User: A phenylalanine on a strand marks the site where my antibody Fv is modelled against an RNA-binding protein from Cupriavidus.

Target: MSRLMLTNVDPDATDDDIHAFLRKYGLPDSNILEHLEGDGSRPSVVLTYDDVDAETLHKFAERIHHMFWRGRELVADVMHDRFA

Starting Fv: VH: EVQLVESGGGLMRPGGSLKLSCAASGFTFSDYGMSWVRQTPEKRLEWVAYITASGMRTYYADTEKGRFTISRDNAKNTLYLQLSSLKIEDTAMYYCVRADESRGTLDYWGQGTSVTVSS VL: DIKMTQSPSSMYASLGERVTFTCKASQDINNLLSWFQQRPGKSPKTLIYRAKKLNDGVPSRFSGSGSGQDYSLTISSLEYEDMGVYFCLQFDDPPFTFGGGTKLELK

Folding the sequences together gives this model.
């Protein structure tokens, strides 16, 4: 299980829009997509992937990081899981 | 007040090179994407290039790809456009334009600098 | 590349008249459409962003409408200062593209 965080996402983008964008750059649809409210100025989403390892997700994040999408410079990071 | 002041235009021969500058003031330059847009003698607007606020990504119109380079110096609040291999069709008024992420638009235009390419 | 088609290419109208310009995109641009005004001898000025929202300082007689591929700009009551050329721009996906413009002239 690996999680990708996208920050500075267009607030008008739907879950389907986000998945379509990620598919265009080679990532399958996430198992879970969660919106993080933050302060509202730079909306964030967290995408949970059951079947994508962290190394693969990290390479994908590097590919899309800083990309222009729907008027904004996207921020993409792989979230670290806590160790037990 | 937001100000965008272009400079560096002039009369050039085909095949020449020229570097345009845009001095920005009145806002936090590093928070905004920037663009060059040109207006032809026929008054058509043509997008030329875009650079993200961080400077990490650049985008070009297909007709200028490989000949023009957009860059920015966030410490100097300055946007640049390097024009190379100039053609007669590059004759235009070149505008420095600010992009606003929250609005998703080009929201402020400079006064322009003129580039004329003729034999 | 996303093609932007403006109609009409030019129009004549009288003071106080309601006028509407159209802009059609070759694909859905997610309302990332802007309208610009260029008065004679001036730089372009941003009127509308995200299809419908007025930029700062723009008179309320201007309004934008549309979604998907089809967008319109309306001036509810034409004033002399509204003469000029109007352009649309898609800002959804590079390469960014302008429409060909609509020239508005006094009758």
């Amino acid at each position: 299980m690996s999680r990708l965080m996208l920050t500075n996402v267009d607030p008008d983008a739907t879950d389907d829009d986000i998945h379509a964008f990620l598919r265009k750059y080679g990532l399958p649809d996430s198992n879970i997509l969660e919106h993080l409210e933050g302060d509202g100025s730079r909306p964030s989403v967290v995408l949970t992937y059951d079947d994508v390892d962290a190394e693969t997700l990290h390479k994908f994040a590097e590919r899309i990081h800083h990309m222009f999408w729907r008027g904004r410079e996207l921020v993409a990071d792989v979230m670290h899981d806590r160790f037990a | 007040e937001v100000q965008l002041v272009e400079s560096g235009g002039g009369l050039m021969r085909p095949g020449g090179s020229l570097k345009l500058s845009c001095a920005a003031s009145g806002f936090t330059f590093s928070d905004y994407g920037m663009s060059w847009v040109r207006q032809t003698p026929e008054k058509r607007l043509e997008w030329v290039a875009y650079i993200t606020a961080s400077g990490m990504r650049t985008y070009y119109a297909d007709t200028e790809k490989g000949r023009f380079t957009i860059s920015r110096d966030n410490a100097k609040n300055t946007l640049y456009l390097q024009l190379s291999s100039l053609k007669i069709e590059d004759t235009a008024m070149y505008y420095c334009v600010r992009a606003d992420e929250s609005r998703g638009t080009l929201d402020y235009w400079g006064q322009g600098t003129s580039v004329t390419v003729s034999s | 590349d996303i093609k932007m088609t403006q109609s009409p290419s030019s129009m004549y109208a009288s003071l106080g008249e309601r006028v509407t310009f159209t802009c059609k995109a070759s694909q859905d641009i997610n309302n990332l459409l802007s309208w610009f005004q260029q008065r004679p001898g001036k730089s372009p000025k941003t009127l509308i962003y995200r299809a419908k929202k007025l930029n700062d300082g723009v008179p309320s007689r201007f309004s934008g409408s549309g979604s998907g591929q089809d967008y319109s700009l309306t001036i509810s009551s034409l004033e002399y200062e509204d003469m000029g050329v109007y352009f649309c721009l898609q800002f959804d996906d590079p390469p960014f593209t302008f429409g060909g413009g609509t020239k508005l002239e006094l009758k």

Reply: That is the target's Phe68, which both antibody chains touch. Every structure and binding effect here is computed rather than measured. Numbering runs sequentially along each chain, not by an antibody scheme. Each trial mutates the running best, initially your starting Fv, and only improvements carry forward.

User: Light-chain Phe91 rests against the target's Phe68 and Gly71. Which way, if any, does phenylalanine 91 to tryptophan move binding?

Reply: Downward, in the prediction. Tryptophan keeps Phe68 but loses Gly71, suggesting the larger ring sits less well in these surroundings.

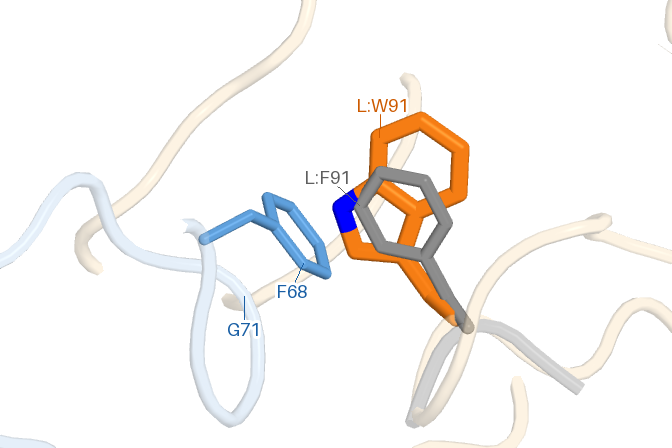
Light-chain phenylalanine 91 (gray) to tryptophan (orange), with target Phe68 and Gly71 in blue. In every panel, a dashed line is a polar contact in that particular model; a bond that most other predictions lack is treated as absent in the text.

User: Light-chain Arg50 forms salt bridges with the target's Asp10 and Asp12, near its Arg72. Does arginine 50 to threonine weaken or strengthen the grip?

Reply: It weakens the predicted grip. Threonine makes no steady contact, though light-chain Asp92 gains a backbone hydrogen bond with target Arg70. The salt bridges probably outweigh any repulsion from Arg72.

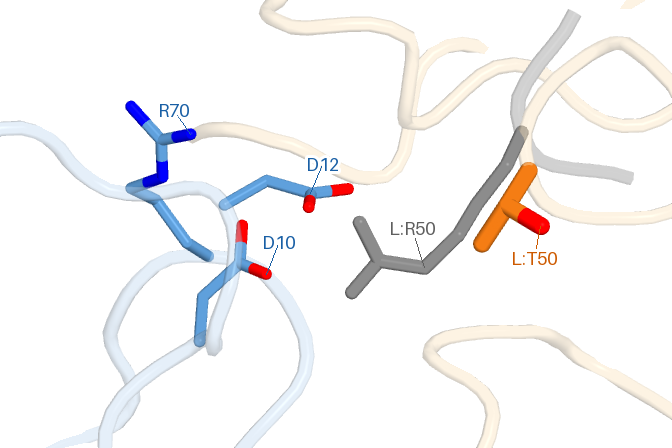
Light-chain arginine 50 to threonine, with target Asp10, Asp12 and Arg70.

User: Light-chain Leu32 lies against target Arg70. Before I order leucine 32 to isoleucine, does it hurt binding?

Reply: Yes, predicted binding suffers. Isoleucine still touches Arg70, and the same light-chain Asp92 backbone bond appears, so the contacts don't explain the drop.

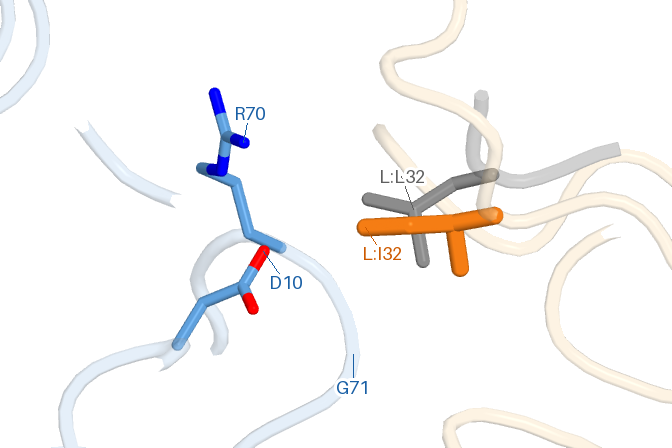
Light-chain leucine 32 to isoleucine, with target Asp10, Arg70 and Gly71.

User: At that same Arg70 contact, where does light-chain leucine 32 to glutamate take binding?

Reply: Far downward, with no reliable pose predicted. An acid might seem to suit arginine, but it sacrifices nonpolar packing and may be repelled by the target's nearby Asp10.

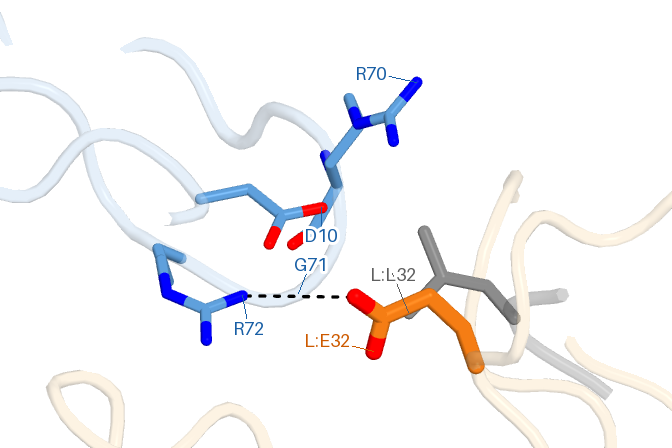
Light-chain leucine 32 to glutamate, with target Asp10, Arg70 and Arg72.

User: Heavy-chain Arg57 hydrogen-bonds to the target backbone at Arg63 and His65 and lies along His66 and Met67. Does arginine 57 to methionine loosen or tighten the hold?

Reply: It loosens the modelled hold greatly, leaving the pose uncertain. Methionine is long and flexible but cannot donate those hydrogen bonds, which likely matters.

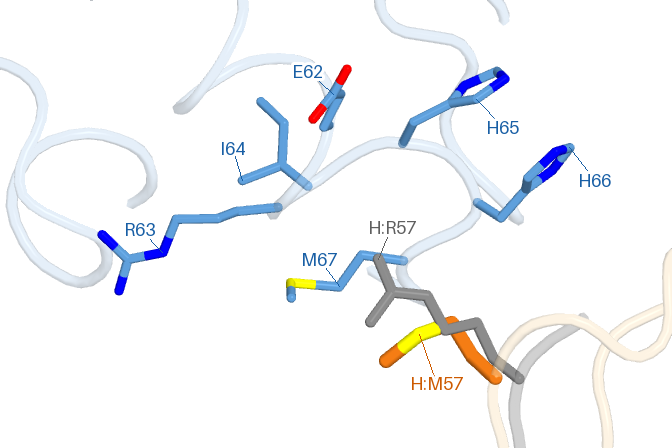
Heavy-chain arginine 57 to methionine, with target Glu62 through Met67.

User: Does heavy-chain arginine 57 to phenylalanine, along that same stretch, hurt binding?

Reply: Yes, binding is expected to suffer. The ring keeps the His66 and Met67 contacts, and heavy-chain Ser54 now touches His66, but the backbone bonds vanish. Packing apparently replaces only part of arginine's role.

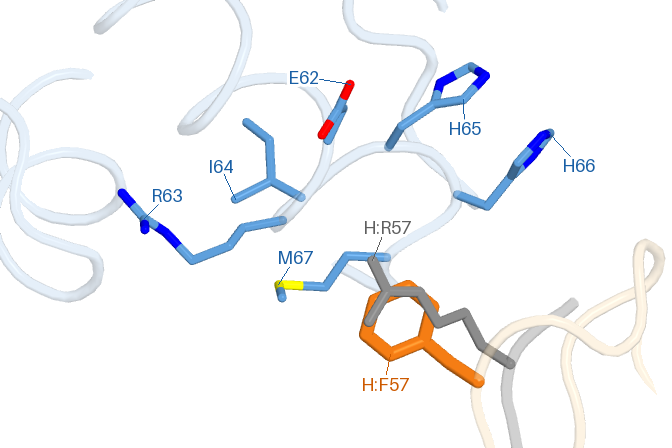
Heavy-chain arginine 57 to phenylalanine, with target Glu62 through Met67.

User: Heavy-chain Tyr50 leans on target Phe68. In what direction does tyrosine 50 to threonine move binding?

Reply: Steeply downward in the prediction, with no dependable placement. Threonine is probably too short to reach Phe68.

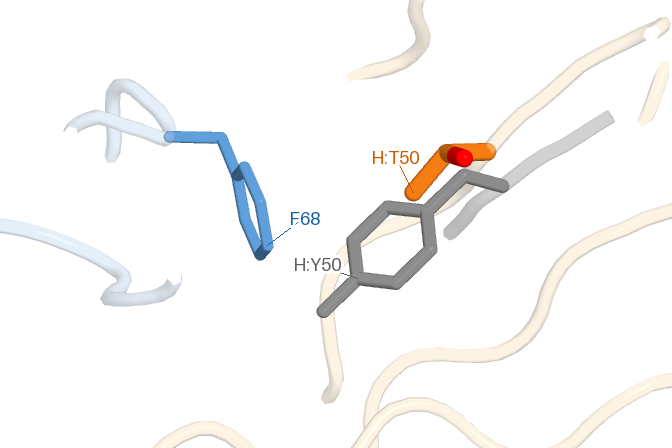
Heavy-chain tyrosine 50 to threonine, with target Phe68.

User: Heavy-chain Ser54 hydrogen-bonds to target Glu73 through both backbone and side chain. Does serine 54 to isoleucine weaken or strengthen binding?

Reply: It weakens computed binding severely, and the new contacts are uncertain. Isoleucine removes the hydroxyl and may crowd the carboxylate with nonpolar bulk.

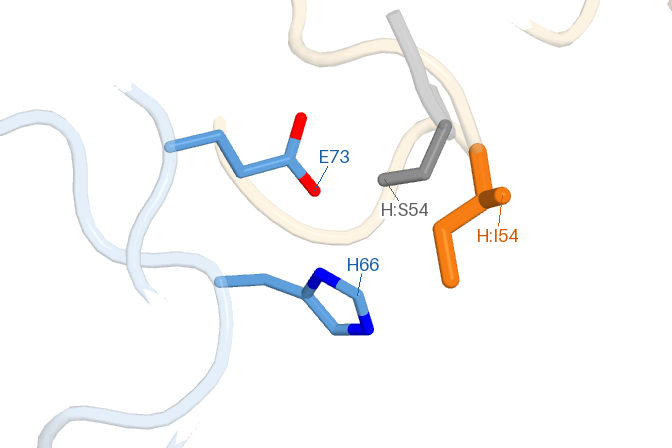
Heavy-chain serine 54 to isoleucine, with target His66 and Glu73.

User: Light-chain Asn30 touches and hydrogen-bonds to target Arg70. If I order asparagine 30 to tryptophan, does binding suffer?

Reply: Yes, predicted binding suffers badly, and no clear pose emerges. The bulky ring may not fit where the small amide sits.

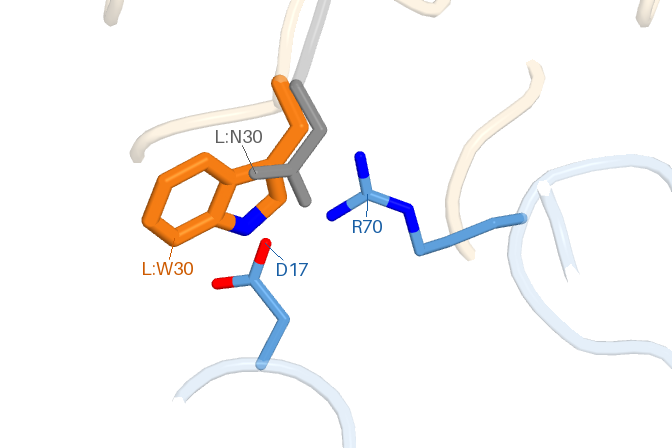
Light-chain asparagine 30 to tryptophan, with target Asp17 and Arg70.

User: Heavy-chain Tyr59 presses against target Phe68 and hydrogen-bonds to its backbone. Which way does tyrosine 59 to arginine shift binding?

Reply: Far downward, with the modelled complex in doubt. Arginine can donate hydrogen bonds, but likely cannot mimic a rigid ring with a well-placed hydroxyl.

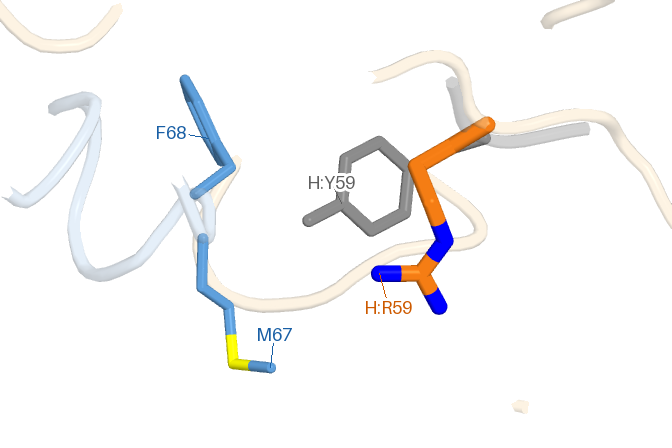
Heavy-chain tyrosine 59 to arginine, with target Met67 and Phe68.

User: Light-chain Phe96 also meets target Phe68. Is the grip weaker or stronger after phenylalanine 96 to aspartate?

Reply: Much weaker, as predicted without a trustworthy pose. Burying a charge beside that nonpolar ring is probably costly.

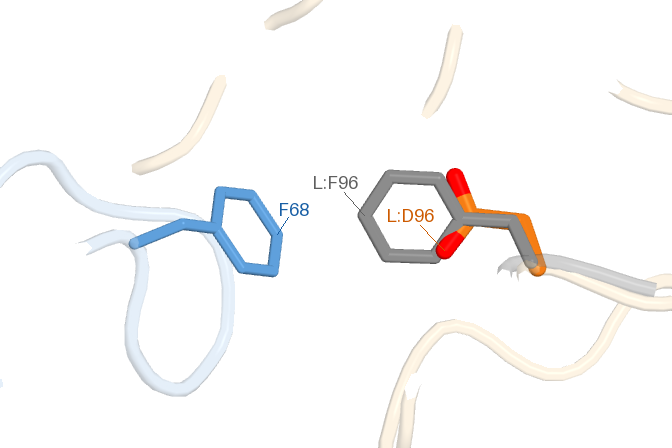
Light-chain phenylalanine 96 to aspartate, overlaid on the earlier design's pose, with target Phe68.

User: Heavy-chain Arg57 has those bonds to the target's Arg63 and His65 backbone. Does arginine 57 to aspartate harm binding?

Reply: Yes, expected binding falls sharply, and the pose is unresolved. Aspartate is short and cannot donate to backbone carbonyls, so it presumably loses both packing and bonding.

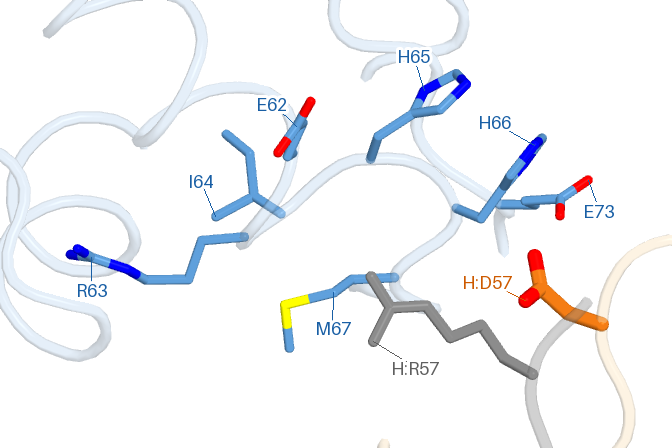
Heavy-chain arginine 57 to aspartate, with target Glu62 through Met67 and Glu73.

User: Light-chain Pro94 borders target Phe68. Where does proline 94 to tyrosine send binding?

Reply: A long way down in the prediction, with no convincing arrangement. Tyrosine may crowd Phe68, or the loop may need proline's rigidity.

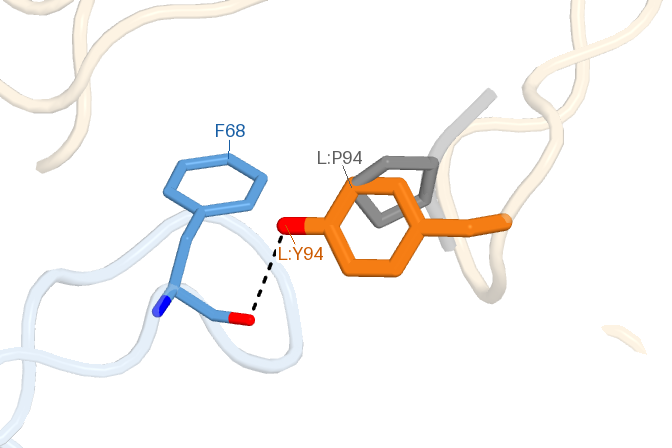
Light-chain proline 94 to tyrosine, with target Phe68.

User: Heavy-chain Thr52 sits against target Glu73. Does threonine 52 to glycine weaken or strengthen the hold?

Reply: It weakens the computed hold. Glycine only grazes Glu73, and heavy-chain Ser54 loses its hydrogen bonds to that residue, suggesting threonine helps position the loop.

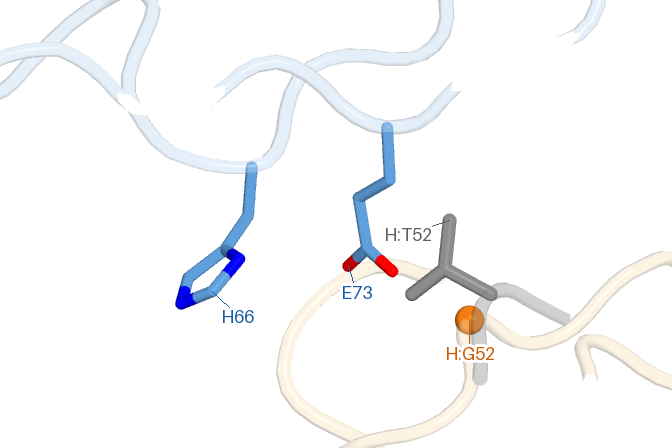
Heavy-chain threonine 52 to glycine, with target His66 and Glu73.

User: Heavy-chain Thr105, in CDR-H3, has no consistent target contact. Before I order threonine 105 to proline, does it hurt binding?

Reply: No, it is predicted to help greatly, and this becomes the running best. Proline reaches target Phe68, and light-chain Arg50 gains a hydrogen bond to the target's Arg70 backbone. The light chain also gives up Asn30's packing against Arg70, Arg50's salt bridge with target Asp12 and Phe91's close contact with Phe68. A nonpolar ring beside Phe68, perhaps with a stiffer loop, seems to outweigh those losses.

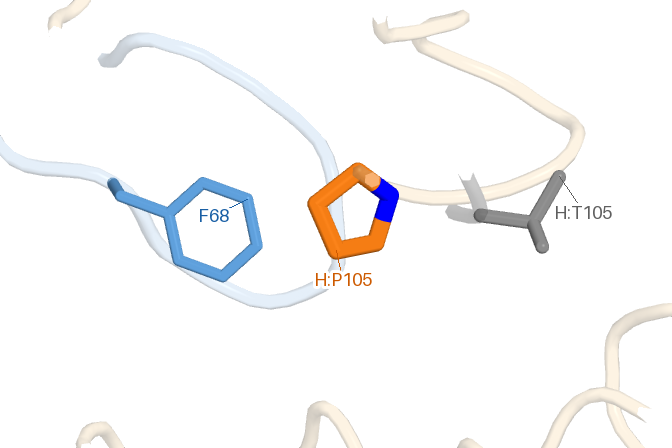
Heavy-chain threonine 105 to proline, the old binder overlaid on the new pose, with target Phe68.

User: With that proline kept, which way does light-chain phenylalanine 96 to methionine, at its contact with target Phe68, move binding?

Reply: Sharply downward in the prediction, leaving the placement doubtful. Since aspartate also fares badly here, the position likely needs a ring's shape as well as nonpolar character.

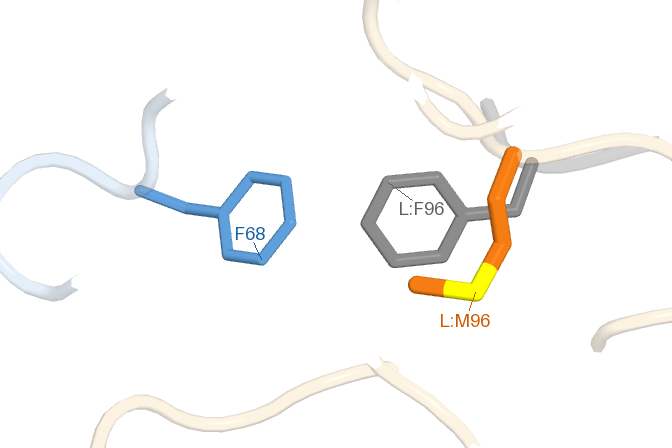
Light-chain phenylalanine 96 to methionine, overlaid on the earlier design's pose, with target Phe68.

User: In the running best, light-chain Phe91 only brushes the target's Phe68, Arg70 and Gly71. Does phenylalanine 91 to tryptophan weaken or strengthen this grip?

Reply: It strengthens the predicted grip and is kept. Tryptophan settles against Arg70 and Gly71, while light-chain Arg50 regains its salt bridge with target Asp12, though it now lies near the positive Arg70. The same mutation lowers predicted binding in the starting Fv, so heavy-chain Pro105 probably changes the space available to the larger ring.

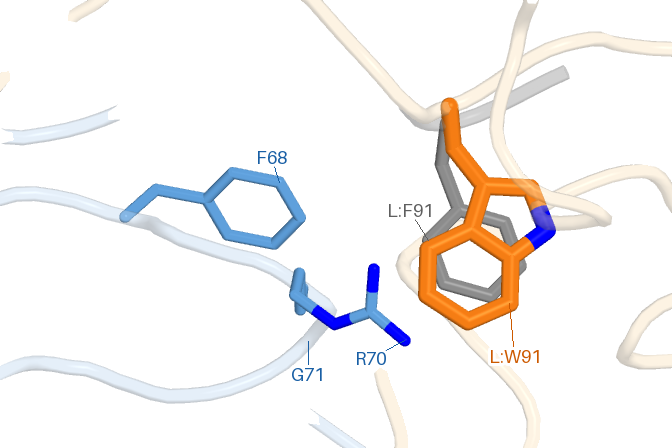
Light-chain phenylalanine 91 to tryptophan, with target Phe68, Arg70 and Gly71.

User: Which design is best overall?

Reply: The one combining heavy-chain threonine 105 to proline with light-chain phenylalanine 91 to tryptophan. Its predicted binding is far better than the start's, and its interface is modelled with confidence.

Final Fv: VH: EVQLVESGGGLMRPGGSLKLSCAASGFTFSDYGMSWVRQTPEKRLEWVAYITASGMRTYYADTEKGRFTISRDNAKNTLYLQLSSLKIEDTAMYYCVRADESRGPLDYWGQGTSVTVSS VL: DIKMTQSPSSMYASLGERVTFTCKASQDINNLLSWFQQRPGKSPKTLIYRAKKLNDGVPSRFSGSGSGQDYSLTISSLEYEDMGVYFCLQWDDPPFTFGGGTKLELK

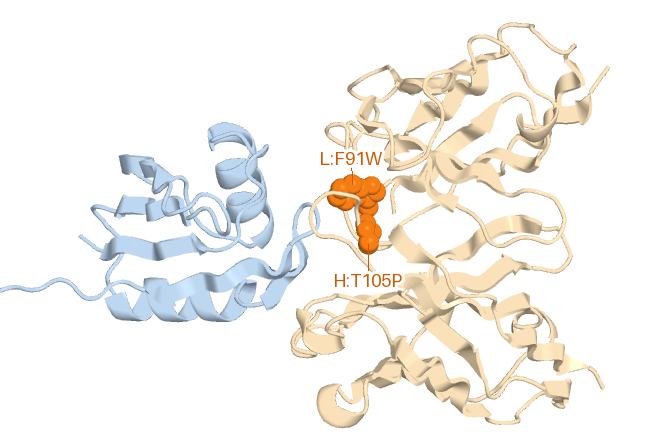
The final complex, target pale blue and binder pale orange, with heavy-chain Pro105 and light-chain Trp91 as orange spheres.

User: What does this target want from a binder?

Reply: The predictions favor rings around the target's Phe68: heavy-chain Tyr50, Tyr59 and Pro105, and light-chain Phe96. They also favor keeping light-chain Pro94, although it no longer sits closely against Phe68 in the final model.

Around that core, they favor matched polar groups. Heavy-chain Arg57 supplies a long hydrogen-bond donor for the target backbone at Glu62, Arg63 and His65. Small heavy-chain Thr52 and Ser54 hold target Glu73, and positive light-chain Arg50 pairs with target Asp10 and Asp12. Near target Arg70, the light chain does best with Asn30, Leu32 and, once heavy-chain Pro105 is present, Trp91.

They disfavor replacing the aromatic residues of that core with short, flexible or charged ones, removing either arginine, adding bulk at heavy-chain 54 or light-chain 30 and 94, and putting glutamate or even isoleucine at light-chain 32. A rejected mutation can merit another trial once its surroundings change.